The target is a Rieske domain-containing protein from Bacteroidota.

Target sequence: MNLNLPLYSPLSNTGNAVFVGTNGVGTRGIFVMNVGLEQFRAFEASCPNHAPNECSTMELNGQTAVCPCEDFEYSLFTGQQFSRPEDGMRYYDMLEYNTTFNGGVVSVSN

Starting minibinder sequence: DNVAHLFFDLLEEELAEFDDDEPDSVVKEFVREFAREFGYEYGLSESEVREYGRMGILFYKNLKRNQ

The two are predicted to dock like this:
């Protein structure tokens, strides 16, 4: 399954991300980040560290995704979780989709 | 009670048993079955099972990319 996104402002600018709803590849939607040099990264909006529920759809906050369940934060440049709890549990980074960019269109697939 | 951590921990253990050249279709079907069995054991709804199946497949693909 593919999602095709023509470039929009703000997605056309390096360092900007957009949230795209559940049509297409995302389970709870996806974030798409312009990481520069005509490269993009796409991440699942369902938090990898919380069971599916009313708080586990992450929210876009500039260049980060935030899970409201426990306010876990993730970089949209890398998908990596910031400042995970020190409790001996394994924590997961964001789950990434494949992206390509061709002819002014970002294509997202898994 | 962090069901998501348990799901991915257990799935990763199962996925480690596949050869690197196992066809994606075989592994994806395993993940769907794993999600169904997990859902039965932990009392998940049908929609939760479908969501975990999708998340599990994405998790598998992420593991494969990083190898």
């Amino acid at each position: 399954m593919n999602l095709n996104l023509p470039l929009y402002s703000p997605l056309s600018n390096t360092g900007n991300a957009v949230f795209v709803g559940t049509n297409g590849v995302g389970t709870r939607g996806i974030f798409v980040m312009n990481v520069g040099l005509e490269q993009f990264r796409a991440f699942e909006a369902s938090c990898p560290n919380h069971a599916p529920n009313e708080c586990s759809t992450m929210e876009l906050n500039g260049q980060t995704a935030v899970c409201p369940c426990e306010d876990f934060e993730y970089s949209l440049f890398t998908g990596q979780q910031f400042s995970r709890p020190e409790d001996g549990m394994r924590y997961y980074d964001m789950l990434e989709y494949n992206t390509t960019f061709n002819g002014g269109v970002v294509s997202v697939s898994n | 009670d962090n069901v998501a951590h348990l799901f991915f921990d257990l799935l990763e253990e199962e996925l480690a048993e596949f050869d690197d050249d196992e066809p994606d279709s075989v592994v994806k079907e395993f993940v769907r079955e794993f999600a169904r069995e997990f859902g039965y054991e932990y009392g998940l709804s049908e929609s939760e099972v479908r969501e975990y199946g999708r998340m599990g497949i994405l998790f598998y693909k992420n593991l494969k990319r990083n190898q």

Every structure and binding outcome described here comes from computational prediction, not from measurement.

## Design 1: Met55→Gln

Met55→Gln, in helix 3 of the binder, gives a far poorer predicted binder than the starting design, which remains the template for further mutation. The methionine lies against target Thr27, Glu44, Ser46 and Leu95; with glutamine, no reliable binding mode emerges. The two side chains are similar in length, which suggests that the site suits a nonpolar thioether better than an amide that must shed water.

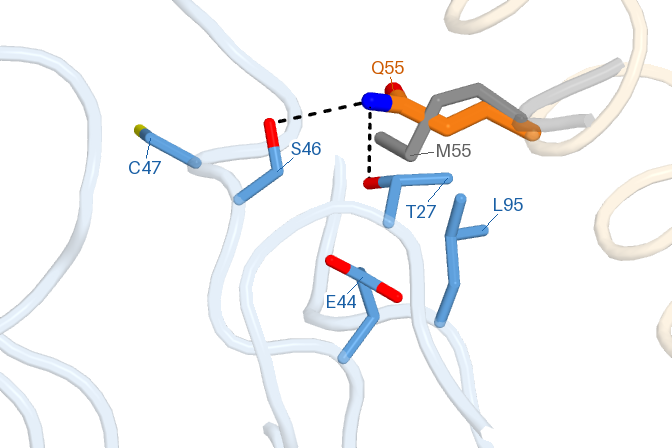
Met55→Gln beside target Thr27, Glu44, Ser46 and Leu95, with the old side chain in gray, the new one in orange and target residues in blue. Here and below, any dashes link polar atoms that lie close in one sampled model; only those that persist from model to model count as bonds in the text.

## Design 2: Asp9→Ala + Phe59→Val

Asp9→Ala + Phe59→Val ranks far lower than the template and is dropped. In the template, Asp9 of helix 1 hydrogen-bonds to target Tyr92, while Phe59 of helix 3 rests against that tyrosine and target Leu95. The mutant cannot be placed on the target with confidence. Shortening both side chains probably leaves Tyr92 poorly supported, but their separate effects are unknown.

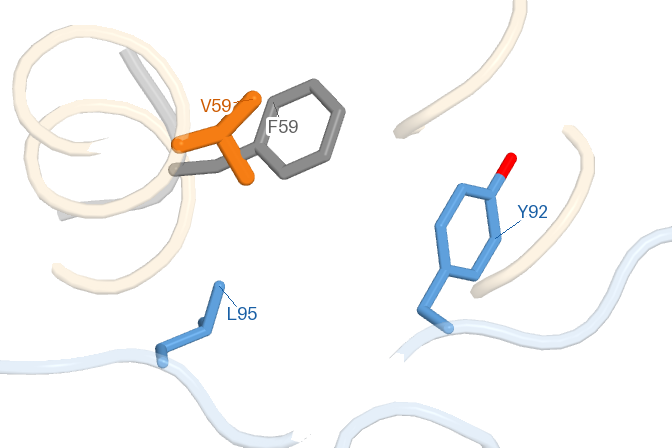
Phe59→Val with target Tyr92 and Leu95.

## Design 3: Glu12→Ala

With Glu12→Ala in helix 1, predicted affinity is essentially unchanged, and the template stays. The glutamate forms a salt bridge with target Arg90, whereas alanine makes no persistent contact. Elsewhere, binder Ala4 gains contact with target Ala51, and binder Met55 loses target Leu95. The salt bridge appears dispensable in this setting.

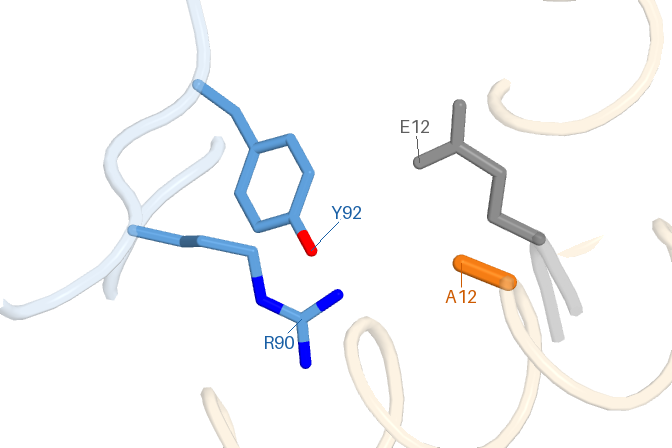
Glu12→Ala with target Arg90 and Tyr92.

## Design 4: Phe8→Leu

The calculation strongly disfavors Phe8→Leu in helix 1, so phenylalanine is retained. Its ring sits against target Pro48 and Tyr92, and the leucine variant has no well-defined bound position. A flat aromatic face pairs well with proline and tyrosine rings, and a smaller, branched side chain probably cannot supply the same surface.

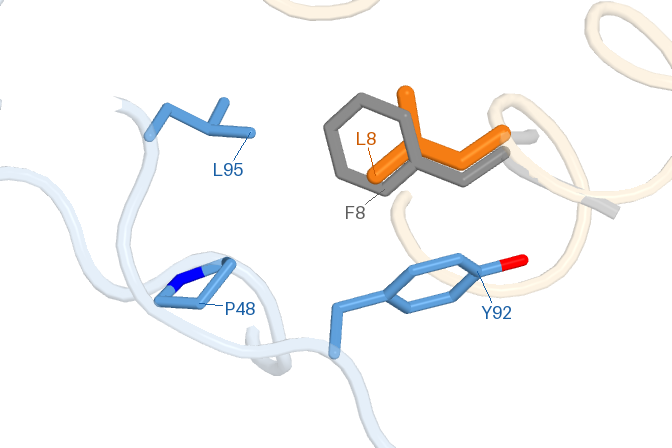
Phe8→Leu among target Pro48, Tyr92 and Leu95.

## Design 5: Val3→Ile + Glu48→Gln

Val3→Ile + Glu48→Gln is a better predicted binder and becomes the template. In helix 1, Val3 has no lasting contact, but the larger isoleucine reaches target Ala51. In helix 3, Glu48 only grazes target Pro52, whereas glutamine hydrogen-bonds to its backbone. An amide can donate a hydrogen bond to a carbonyl oxygen, which a carboxylate cannot.

Binder Ala4 also gains contact with target Asn49, and binder Asp9 forms a salt bridge with target Arg90. Either mutation, or both, could account for the improvement.

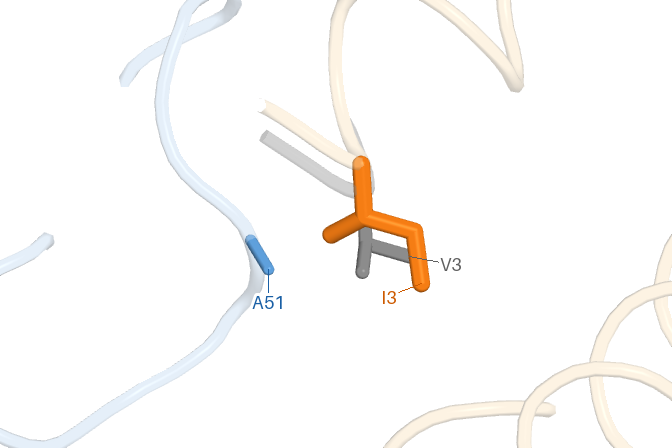
Val3→Ile next to target Ala51.

## Design 6: Leu58→Met

Predicted affinity decreases sharply with Leu58→Met in helix 3, and the mutation is not kept. Leucine fits against target Glu44, Leu95 and Tyr97, while the methionine variant yields no dependable model of the complex. Since both residues are hydrophobic, the preference probably reflects leucine's compact, branched shape.

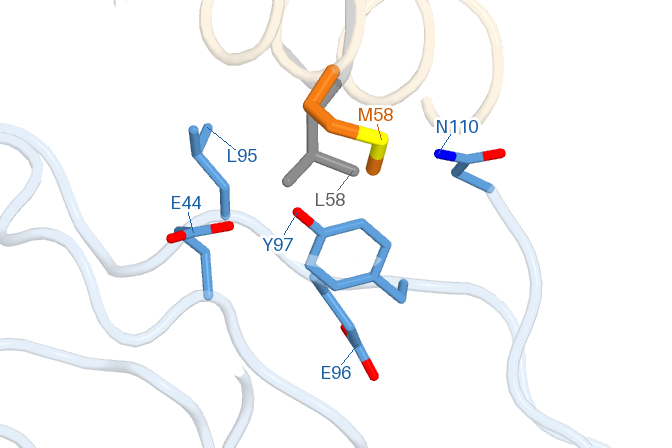
Leu58→Met with target Glu44, Leu95 and Tyr97.

## Design 7: Glu12→Lys + Leu58→Tyr

Glu12→Lys + Leu58→Tyr ranks far below the template and is set aside. Its placement on the target is uncertain, so only the old contacts offer clues. Lysine puts a positive charge where Glu12 pairs with target Arg90, and tyrosine may be too bulky for the space beside target Leu95 and Tyr97. A strict shape requirement at position 58 would agree with the methionine result, although charge repulsion could also contribute here.

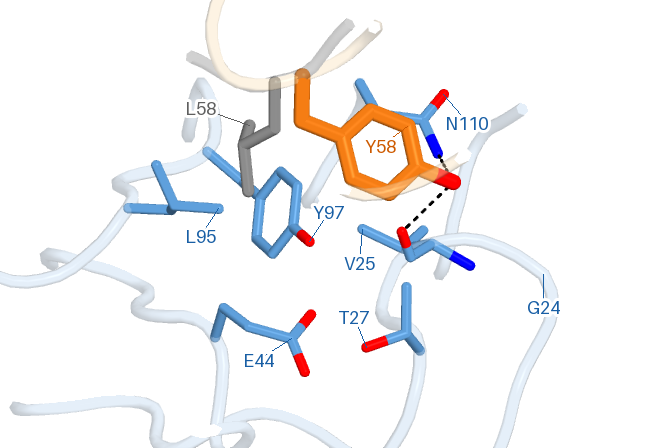
Leu58→Tyr amid target Thr27, Glu44, Leu95 and Tyr97.

## Design 8: Phe8→Met + Glu51→Arg

Phe8→Met + Glu51→Arg is a poorer predicted binder, leaving the template as it is. Met8 keeps the phenylalanine's contact with target Tyr92 but loses target Pro48. In helix 3, Glu51 touches target Thr27 and Pro52 and forms a salt bridge with target Arg28. Arginine hydrogen-bonds to target Ser46, but also brings its positive charge close to Arg28.

Binder Arg54 gains contact with Thr27, while binder Asp9 loses its salt bridge to target Arg90. Reduced packing and charge repulsion are both plausible causes, and this design does not separate them.

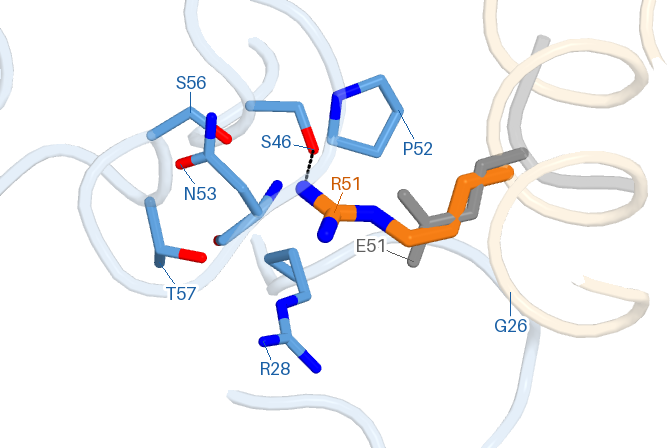
Glu51→Arg with target Arg28, Ser46 and Pro52.

## Design 9: Ile3→Gly

Ile3→Gly ranks about level with the template, which keeps its isoleucine. Glycine only brushes target Ala51, against which the isoleucine packs. Binder His5 loses its hydrogen bond to target Asn49 and its contact with target Tyr91, and the salt bridge from binder Asp9 to target Arg90 disappears. That the whole side chain can go at no clear cost points indirectly to Gln48 as the more useful change in design 5.

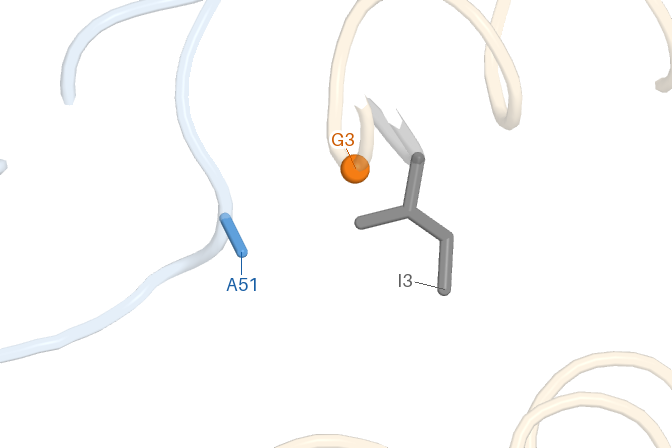
Ile3→Gly beside target Ala51.

## Design 10: Glu51→Asp

Predicted affinity increases with Glu51→Asp, and this design becomes the template. Like glutamate, aspartate lies against target Thr27 and Pro52 and pairs with target Arg28. Elsewhere, binder Arg54 loses a hydrogen bond to the backbone of target Gly26, and binder Leu58 and Asn62 lose contact with target Glu44 and Leu95, respectively.

These contacts do not explain the gain. One possibility is that the shorter acid gives up less conformational freedom in forming the same salt bridge.

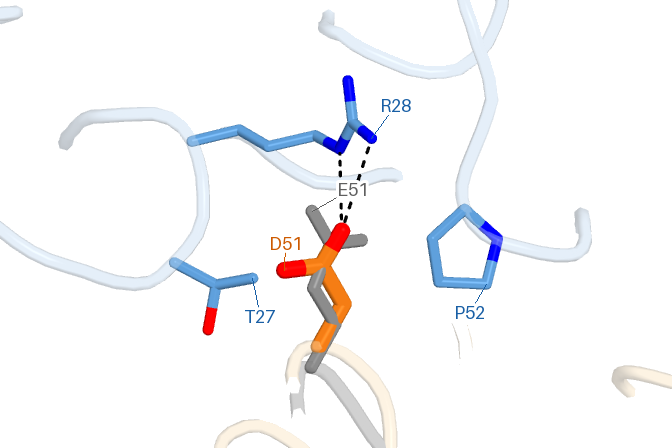
Glu51→Asp with target Thr27, Arg28 and Pro52.

## Design 11: His5→Met + Asp9→Ile

His5→Met + Asp9→Ile, both in helix 1, is strongly disfavored and is not carried forward. In the current template, His5 touches target Asn49, Met89, Arg90 and Tyr91 and hydrogen-bonds to the Arg90 backbone. Methionine keeps much of this packing but loses Asn49 and the hydrogen bond. Ile9 packs against target Arg90 and Tyr92 and preserves a backbone hydrogen bond with Tyr92, but cannot reproduce the aspartate's salt bridge to Arg90.

Binder Gln48 also loses its bond to target Pro52. Gains elsewhere, including a hydrogen bond from binder Glu12 to Tyr92, do not compensate. Nonpolar contact seems a poor substitute for polar pairing at one or both positions.

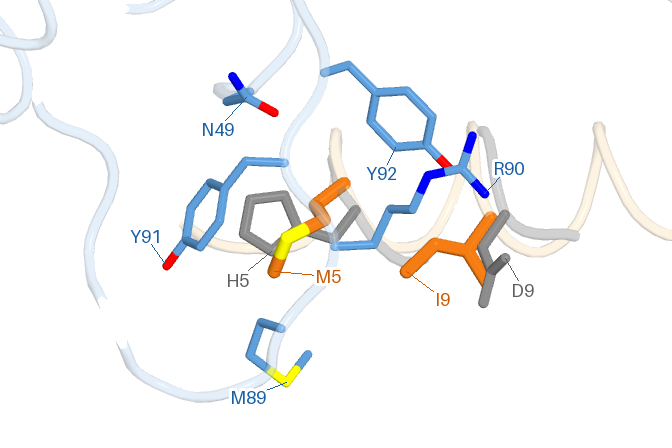
His5→Met + Asp9→Ile facing target Asn49, Met89, Arg90, Tyr91 and Tyr92.

## Design 12: Gln48→Phe + Arg54→Lys

A far poorer predicted binder results from Gln48→Phe + Arg54→Lys in helix 3, and neither mutation is kept. Phenylalanine rests on target Pro52 but cannot make the glutamine's hydrogen bond to its backbone. Lys54 packs against target Thr27, which the arginine scarcely reaches, while binder Asp51 loses contact with Pro52. The missing hydrogen bond is a reasonable suspect, though the lysine may share responsibility.

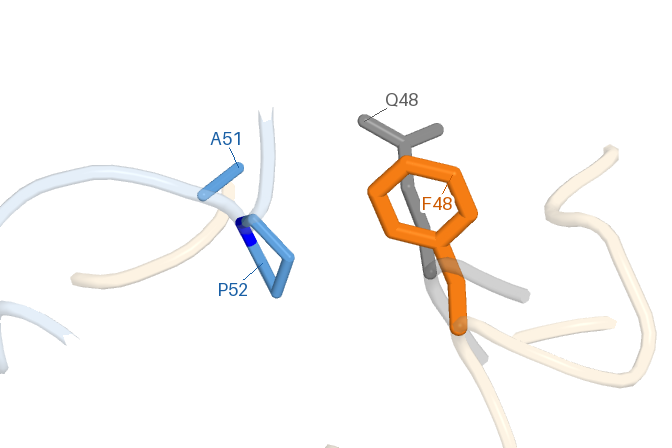
Gln48→Phe next to target Ala51 and Pro52.

## Design 13: Ile57→Ser

The calculation is indifferent to Ile57→Ser in helix 3, and the template is unchanged. Isoleucine makes only glancing contact with target Asn110, and serine has no regular partner. Binder Asn62 also stops packing against target Glu96. Position 57 probably tolerates this change in size and polarity because it lies at the margin of the interface.

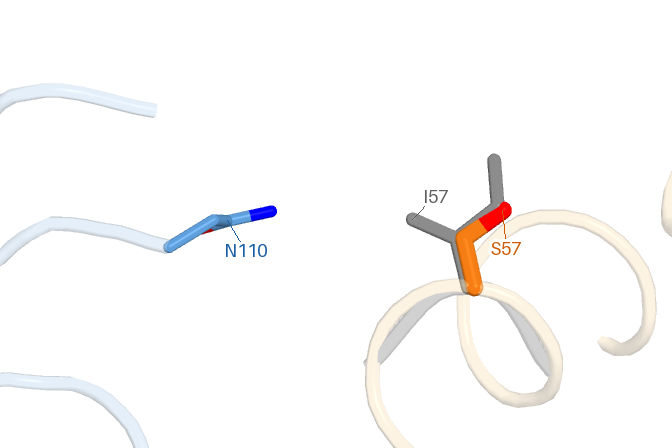
Ile57→Ser near target Asn110.

## Design 14: Glu12→Leu

With Glu12→Leu, predicted affinity decreases steeply, so glutamate stays. Its salt bridge to target Arg90 gives way to a marginal contact. Binder Asn62 regains target Leu95, but binder Gln48 loses its hydrogen bond to target Pro52.

Because alanine is tolerated in design 3, the missing salt bridge alone is an incomplete explanation. The bulkier leucine may shift how the binder sits, or this template may depend more on Glu12 than the starting design does.

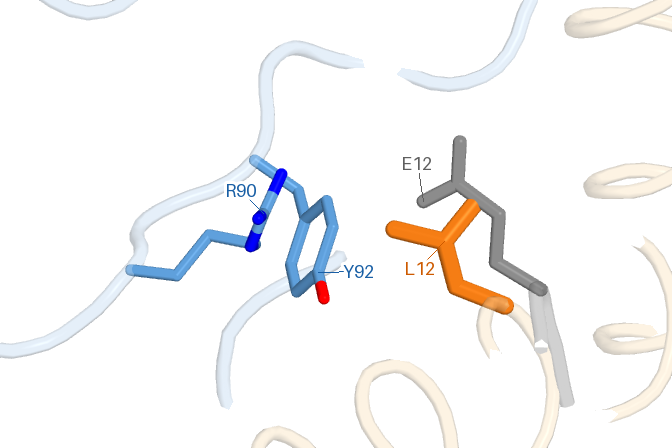
Glu12→Leu with target Arg90 and Tyr92.

## Design 15: His5→Gln

His5→Gln ranks higher and is adopted as the template. Histidine lies along target Asn49, Met89, Arg90 and Tyr91, bonding to the Arg90 backbone. Glutamine instead hydrogen-bonds to both the backbone and the side chain of Asn49 and packs against target Tyr92. Its flexible amide offers a donor and an acceptor together, which probably makes it a good match for the asparagine.

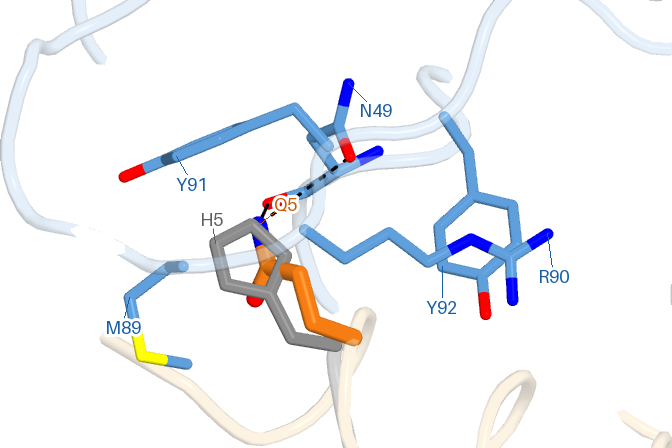
His5→Gln among target Asn49, Met89, Arg90, Tyr91 and Tyr92.

## Design 16: Gln5→Tyr + Asp51→His

Gln5→Tyr + Asp51→His is heavily disfavored by the calculation and is discarded. Tyr5 lies against target Met89 and Tyr92 without the glutamine's hydrogen bonds to target Asn49. His51 still touches target Thr27 and Pro52 and bonds to target Ser46, but lacks the salt bridge to target Arg28.

Helix 3 gains some packing, while binder Asp9 and Gln48 lose hydrogen bonds to Tyr92 and Pro52, respectively. The lost polar interactions probably outweigh the added contact, but neither mutation can be singled out.

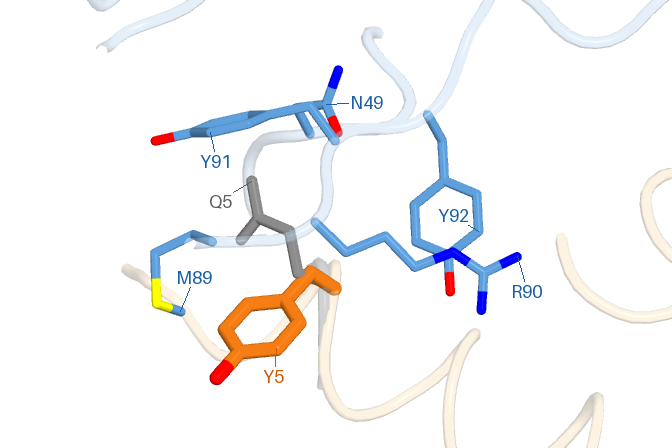
Gln5→Tyr with target Asn49, Met89 and Tyr92.

## The final design

Design 15 is the best overall and ranks far higher than the starting design. It carries Val3→Ile + His5→Gln + Glu48→Gln + Glu51→Asp, and its interface is predicted with confidence.

Final sequence: DNIAQLFFDLLEEELAEFDDDEPDSVVKEFVREFAREFGYEYGLSESQVRDYGRMGILFYKNLKRNQ

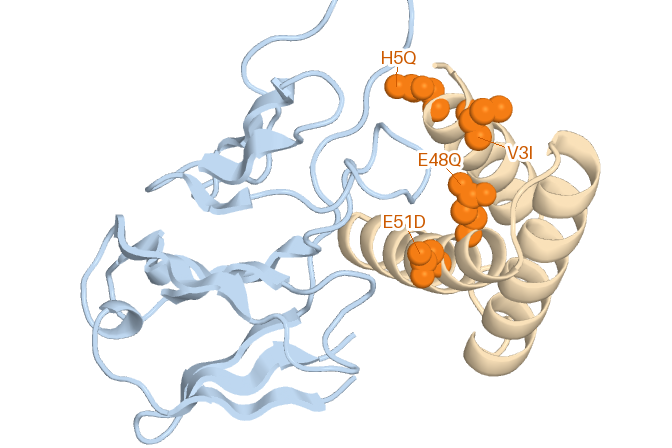
The whole final complex, with the target in pale blue, the binder in pale orange and the side chains that differ from the start as orange spheres.

## What the target wants from a binder

The predictions favor a closely fitted nonpolar core contributed by helices 1 and 3. Binder Phe8 and Phe59 present aromatic rings to target Tyr92 and Leu95, with Phe8 also covering target Pro48. Binder Met55 lies against target Thr27, Ser46 and Leu95, and binder Leu58 against target Leu95 and Tyr97. Leucine at 8, glutamine at 55 and methionine at 58 are each strongly disfavored; the evidence for Phe59 comes only from a paired mutation.

Around this core, the predictions favor polar side chains matched to specific partners: glutamine at binder position 5 for target Asn49, glutamine at 48 for the backbone of target Pro52, and aspartate in preference to glutamate at 51 for target Arg28. Binder Asp9, which bonds to target Tyr92, also seems worth keeping, though neither it nor Gln48 is tested alone. Binder Tyr52 against target Ala51 and Pro52, and binder Asn62 and Arg65 at the backbone of target Glu96, extend the modelled interface but are never varied.

Binder positions 3 and 57 tolerate smaller residues. Position 12, facing target Arg90, accepts alanine in the starting design but not leucine in a later template, so glutamate is the safer choice. The calculations argue against trading the polar pairings for hydrophobic bulk and, on the evidence of paired mutations, against placing positive charge opposite target Arg28 or Arg90.